# Refining a nanobody against SH2 domain containing 1A

The target is SH2 domain containing 1A: MDTVPVYHGAITREAGEKLLLAAGTDGSYLLRDSESIPGVYCLCVLHQGYVYTYRVSQTETGSWSAETAPGVHRRLFRKVHNLISAFQKPNQGIVTPLQNPVVNHMKASYSPGRNEGYDLHLQPS

The starting nanobody, numbered sequentially along its chain: EVQLVESGGGLVQAGGSLRLFCAASGFTVSGASMSWLRQAPGKRREWVALIYIRGRTFYADSVKDRFTISRDNAKNTVSLQMNSLKPEDTAIYFCARLRPGSVYPYEEDVEYWGQGTQVTVSS

Structure prediction before any mutation:
Amino acid sequence: MDTVPVYHGAITREAGEKLLLAAGTDGSYLLRDSESIPGVYCLCVLHQGYVYTYRVSQTETGSWSAETAPGVHRRLFRKVHNLISAFQKPNQGIVTPLQNPVVNHMKASYSPGRNEGYDLHLQPS
Amino acid sequence: EVQLVESGGGLVQAGGSLRLFCAASGFTVSGASMSWLRQAPGKRREWVALIYIRGRTFYADSVKDRFTISRDNAKNTVSLQMNSLKPEDTAIYFCARLRPGSVYPYEEDVEYWGQGTQVTVSS
Repeated sequence: MDTVPVYHGAITREAGEKLLLAAGTDGSYLLRDSESIPGVYCLCVLHQGYVYTYRVSQTETGSWSAETAPGVHRRLFRKVHNLISAFQKPNQGIVTPLQNPVVNHMKASYSPGRNEGYDLHLQPS
Repeated sequence: EVQLVESGGGLVQAGGSLRLFCAASGFTVSGASMSWLRQAPGKRREWVALIYIRGRTFYADSVKDRFTISRDNAKNTVSLQMNSLKPEDTAIYFCARLRPGSVYPYEEDVEYWGQGTQVTVSS
């Protein structure tokens, strides 16, 4: 999860909603920790002014799944980025395809392969 | 002020039936997604039934085909018909109104809770 650019960690539901509403584009999305269930994540997607929240968790075998709708068979993915890529396609069981990643800028400035001497507002070299 | 008041809980023998009611005030039940959740002793609160604004219903696997969520817009109530009750259905049952955009009724997705009503299923 730490390497996923859209992962914002333990931000609140309200903070996540503010980020998505500020982005404003239908299909804007991010991941955050669930406030209510330890070890579970929330895939949050903006659609027509509302934020839709889908729970993402890792199975006992290490695969990843999302709870898209009640009664729908869960799909398994090896990595979180495979899950995200799948939901970028239309008609995958979420309210709208994932279109606009809302990147965690704090995570982007801590990428291991980057020079740490840069200001966050300047392109690392 | 939004309020949810549950009723209809009690003691029932295994195999029996019980109907819970949730009286809503301060909003129209057809204007929100509504859910029943339950909490057994020593367990996390879990959802059991969900009705979306447009009327589609969903159930947890443990209660599917035994429980039915419905709403009565004229009385502004949500109800839960519970059939073929088992001792493992023993819990406090809560009526809940969900935040807009909620897909599943986890605790962080609940905007308003009722007080809960006890259901006890004896063998």

All structures and outcomes here are computed predictions, not experimental measurements.

## Trial 1: V to N at position 103

The starting design is the first template, the best design so far against which a swap is judged. In its CDR3 loop, V103 rests against target Y54 and is swapped for the polar N.

Predicted binding is reduced, and V stays. The variant has no reliable pose, perhaps because an amide suits the aromatic neighbor less well than a hydrophobic side chain does.

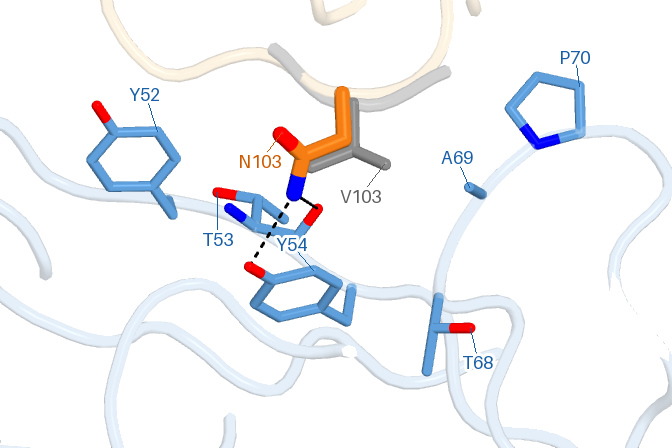
V to N at position 103, with the old side chain in gray, the new one in orange, and target residues including Y52 and Y54 in blue. The close-ups each come from a single predicted structure, whose polar contacts are dashed; the text goes by what most predictions agree on, which may be fewer bonds.

## Trial 2: E to D at position 108

In CDR3, E108 forms salt bridges with target R32 and R55 and hydrogen bonds along target S34, E35 and S36. D keeps the charge but is one carbon shorter.

The swap comes out behind in the prediction and is dropped. Its contacts are uncertain, but the shorter acid may struggle to reach all these partners.

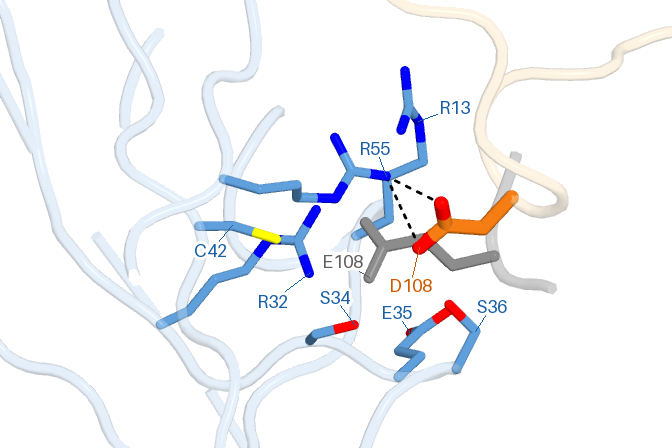
E to D at position 108, with target R32, S34, E35, S36 and R55.

## Trial 3: E to L at position 108

The same E108, held between target arginines and serines, now becomes the hydrophobic L.

Predicted affinity falls sharply, so the template keeps E. No dependable pose emerges. L can form neither salt bridges nor side-chain hydrogen bonds, and together with trial 2 this suggests that both charge and reach matter.

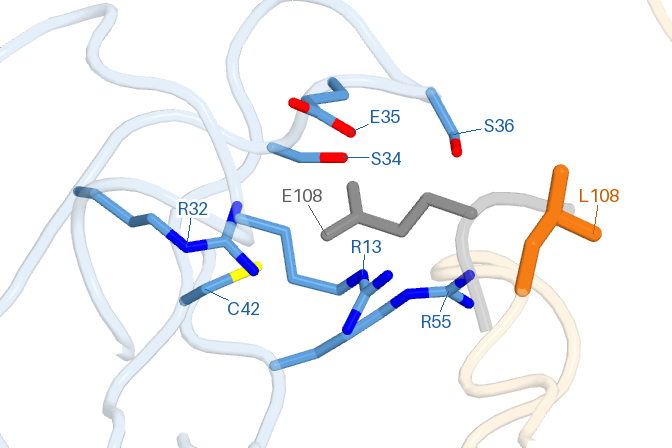
E to L at position 108, with target R32, S34, E35, S36 and R55.

## Trial 4: Y to H at position 106

Y106 in CDR3 lies against target I37 and R55 and hydrogen bonds to target E67. H offers a smaller polar ring.

Predicted binding is essentially unchanged, and Y is retained. H106 keeps the contacts with R55 and E67 but not I37, while binder Y104 and E108 lose hydrogen bonds to the target backbone at A69 and S36, respectively. Those lost contacts seem dispensable here.

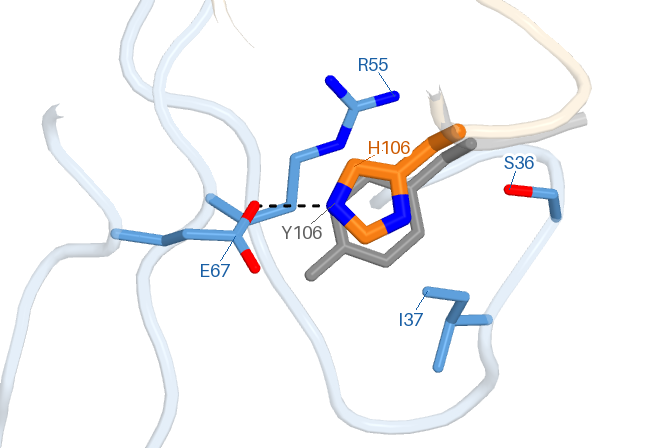
Y to H at position 106, with target S36, I37, R55 and E67.

## Trial 5: G to D at position 101

G101 in CDR3 only grazes target V51, Y52 and T53, which lie in a strand. D adds a charged side chain where there was none.

This swap is predicted to diminish binding greatly and is discarded. The nanobody can no longer be placed with confidence, possibly because the loop runs too close to the strand to fit a side chain.

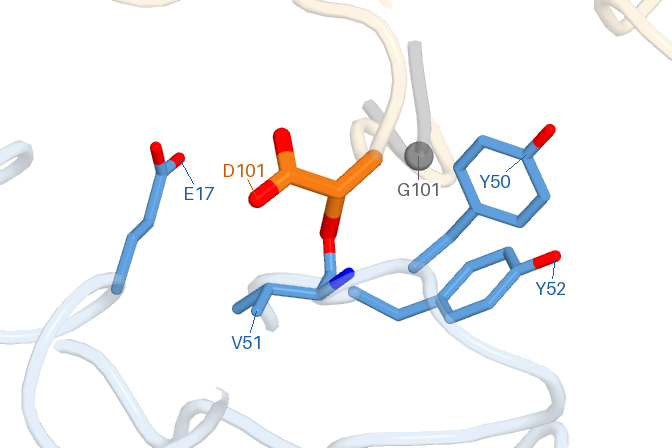
G to D at position 101, with target E17, Y50, V51 and Y52.

## Trial 6: D to P at position 109

D109 in CDR3 forms a salt bridge with target R55. Its replacement, P, is uncharged and restricts the backbone.

The variant comes out far behind in the prediction, and D remains. Its pose is unresolved. Losing the charge pair, distorting the loop or both could be responsible.

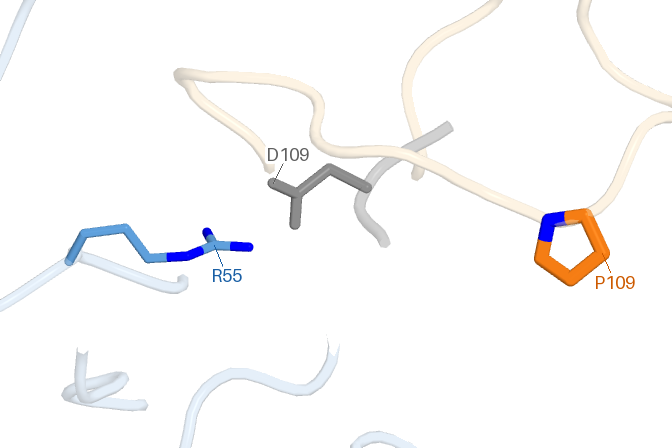
D to P at position 109, with the variant laid onto the template's pose beside target R55.

## Trial 7: P to A at position 100

P100 in CDR3 sits against target Y50 and is swapped for the small, more flexible A.

Predicted affinity holds about level, so the template stays as it is. A100 still touches Y50, which suggests that this contact does not need the proline ring.

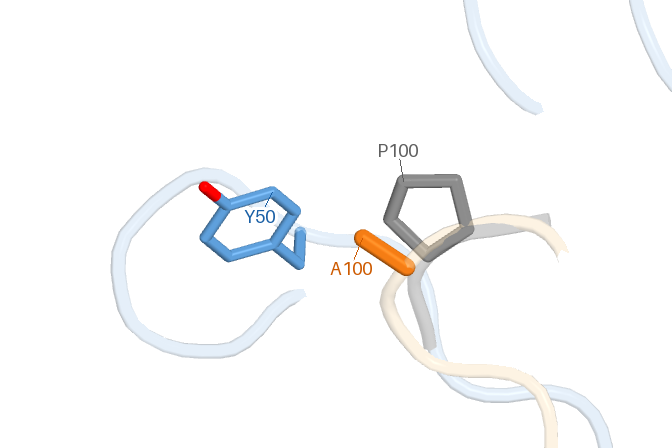
P to A at position 100, with target Y50.

## Trial 8: P to W at position 100

Next, the P100 that touches target Y50 becomes W, a large aromatic residue.

Predicted binding is strongly reduced, and P is kept. The variant finds no convincing pose. Since A is tolerated, excess bulk is the likely problem.

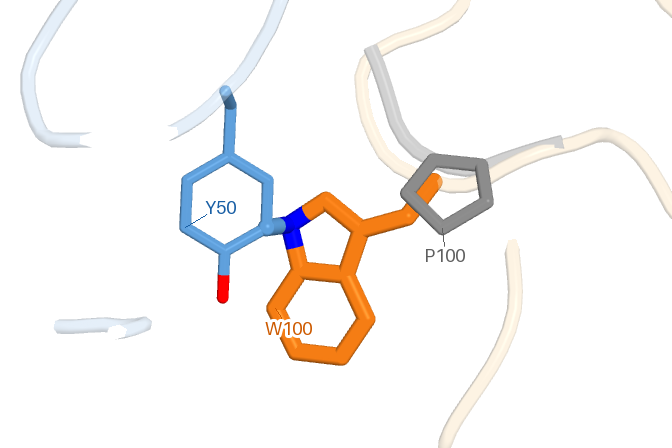
P to W at position 100, with target Y50.

## Trial 9: Y to L at position 104

Y104 in CDR3 contacts target E67, A69 and P70 and hydrogen bonds to the backbone of A69. L is smaller and has no hydroxyl group.

Predicted binding is improved, and this variant becomes the template. L104 lies against E67 and P70 without the hydrogen bond. The contacts alone do not explain the gain, though a compact hydrophobic group may fit more easily beside this target loop.

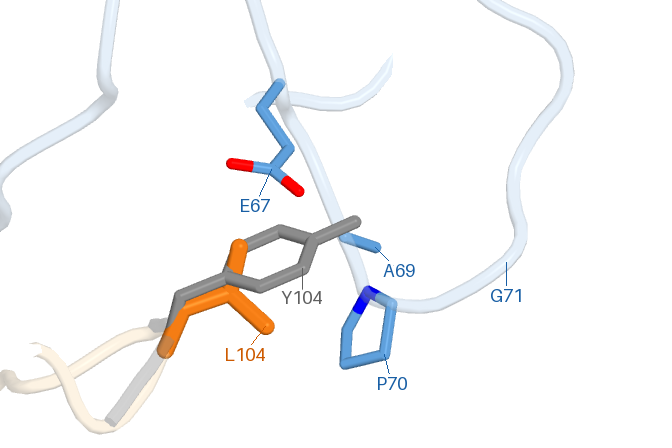
Y to L at position 104, with target E67, A69, P70 and G71.

## Trial 10: V to Y at position 103

On the template carrying L104, binder V103 still touches target Y54. Y puts a large ring in its place.

Predicted affinity drops steeply, and the swap is set aside. No trustworthy pose results; the space beside Y54 may be too tight for another ring.

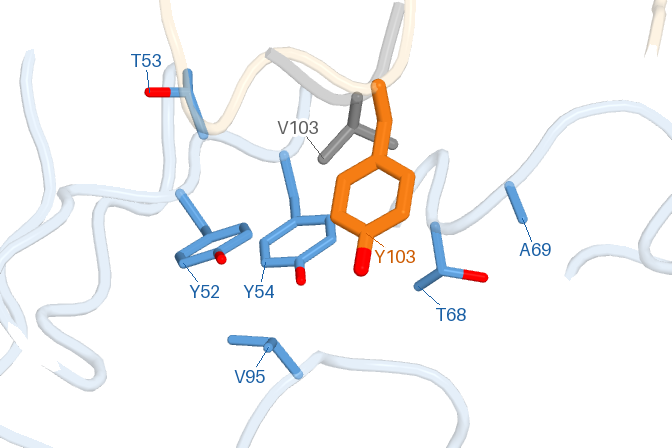
V to Y at position 103, with target residues including Y52, Y54 and V95.

## Trial 11: V to M at position 103

Here V103, the neighbor of target Y54, becomes M, which is also hydrophobic but longer and more flexible.

M comes out behind in the prediction, leaving V in place. It touches both Y52 and Y54 of the target, so added contact is no guarantee of a gain. The results for N, Y and M together suggest a site suited to a compact, nonpolar side chain.

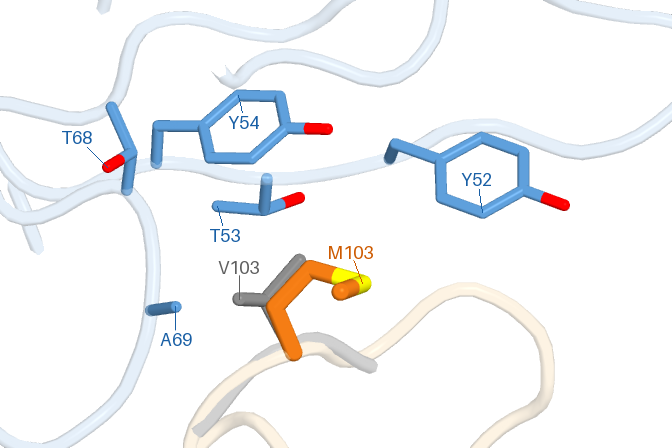
V to M at position 103, with target residues including Y52, T53 and Y54.

## Trial 12: G to W at position 101

Binder G101, in light contact with target V51, Y52 and T53, is swapped for the bulky W.

A large loss of binding is predicted, so G stays. The binding geometry is again uncertain. Similar outcomes for residues as different as D and W point to a lack of room, or to a backbone shape that needs G.

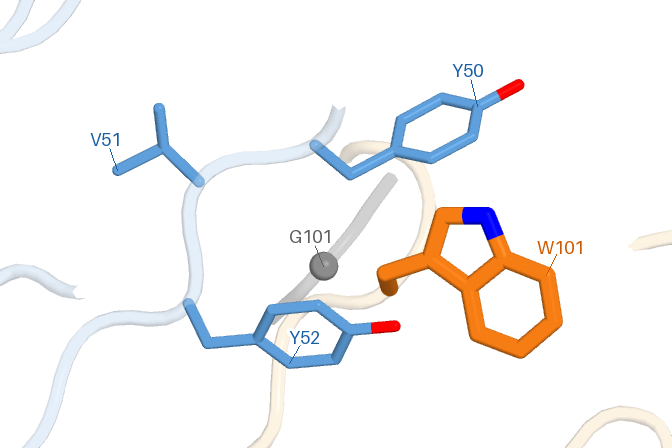
G to W at position 101, with target Y50, V51 and Y52.

## Trial 13: R to F at position 99

R99 in CDR3 presses against target R13, bringing two positive charges together. F is large but neutral.

The swap is predicted to boost binding and joins L104 in the template. F99 still touches R13, while binder E108 loses a backbone hydrogen bond with target S36. Relief of charge repulsion probably outweighs that loss.

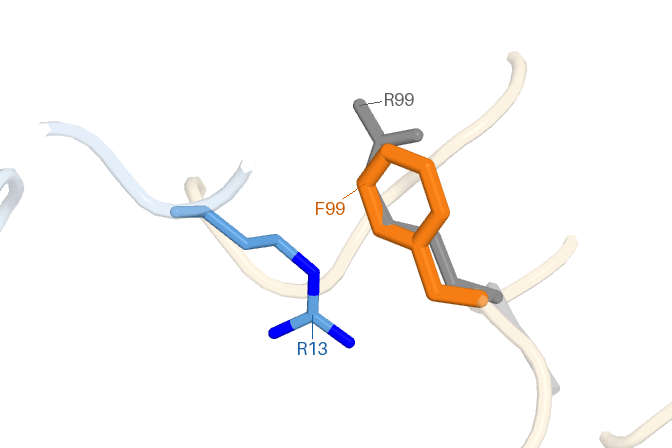
R to F at position 99, with target R13.

## Trial 14: F to Q at position 99

The new F99, lying against target R13, is swapped for Q, which is neutral and polar.

Predicted affinity rises, and Q is carried forward. Q99 makes no consistent target contact, and the pose shifts. In CDR2, L50, I53 and F58 gain contacts with target P70, Y50 and A69, respectively. Meanwhile binder P100 leaves target Y50, binder Y106 leaves target I37, and binder R44 loses a hydrogen bond to the backbone of target S36.

Both F and Q remove the positive charge. The further gain with Q may come from the new seating of the nanobody.

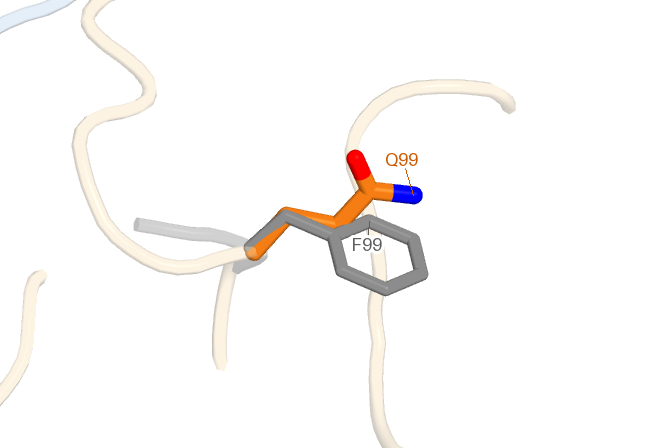
F to Q at position 99, with the old binder laid onto the new pose and no target residue near enough to draw.

## Trial 15: L to N at position 50

L50 in CDR2 now rests on target P70. N is similar in size but polar.

Predicted binding is much reduced, and the template keeps L. No pose can be assigned with confidence. The amide is probably a poor partner for the nonpolar proline ring.

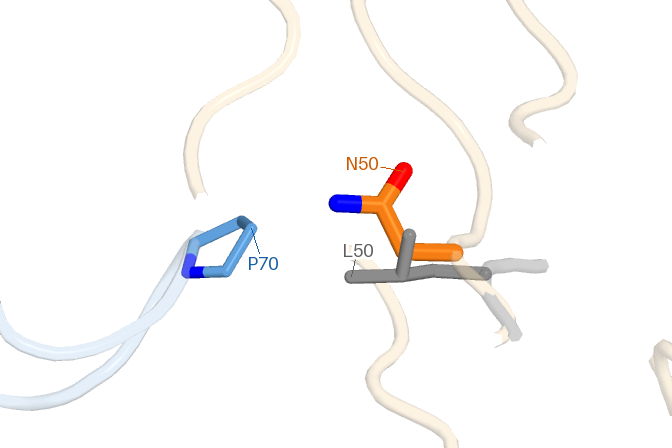
L to N at position 50, with target P70.

## The resulting design and what the target wants

The best design is the template from trial 14, with Y to L at position 104 and R to Q at position 99. It comes out far ahead of the start in the prediction, and its interface is modelled with confidence.

Its sequence: EVQLVESGGGLVQAGGSLRLFCAASGFTVSGASMSWLRQAPGKRREWVALIYIRGRTFYADSVKDRFTISRDNAKNTVSLQMNSLKPEDTAIYFCARLQPGSVLPYEEDVEYWGQGTQVTVSS

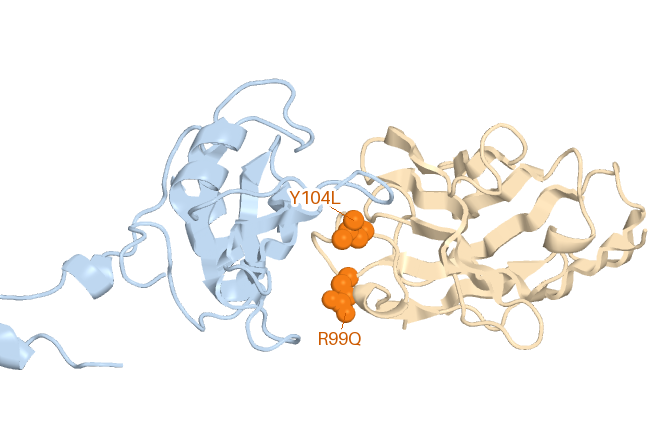
The whole final complex, with the target in pale blue, the binder in pale orange and the side chains that differ from the start as orange spheres.

The predictions favor a hydrophobic surface around target P70, supplied by binder W47, L50, F58, L104 and P105. Within it, L is preferred to Y at position 104 and to N at position 50.

Along the target strand from Y50 to Y54, they favor a close approach by small CDR3 residues. Binder G101 uses its backbone to hydrogen bond with target Y50 and T53, and the compact V103 meets target Y52 and Y54. From CDR2, I53 adds a contact with target Y50. Binder position 100, which ends up against target R13, does best with a small residue such as P or A.

Polar partners complete the interface: a hydrogen-bonding ring such as Y or H at binder position 106 for target E67, and D at position 109 for target R55. E is favored at binder position 108 in the starting pose, although it is not among the final design's main contacts.

The predictions argue against a positive charge at binder position 99, added bulk at 100, 101 or 103, a polar amide at 50 or 103, and disturbing the acids at 108 and 109.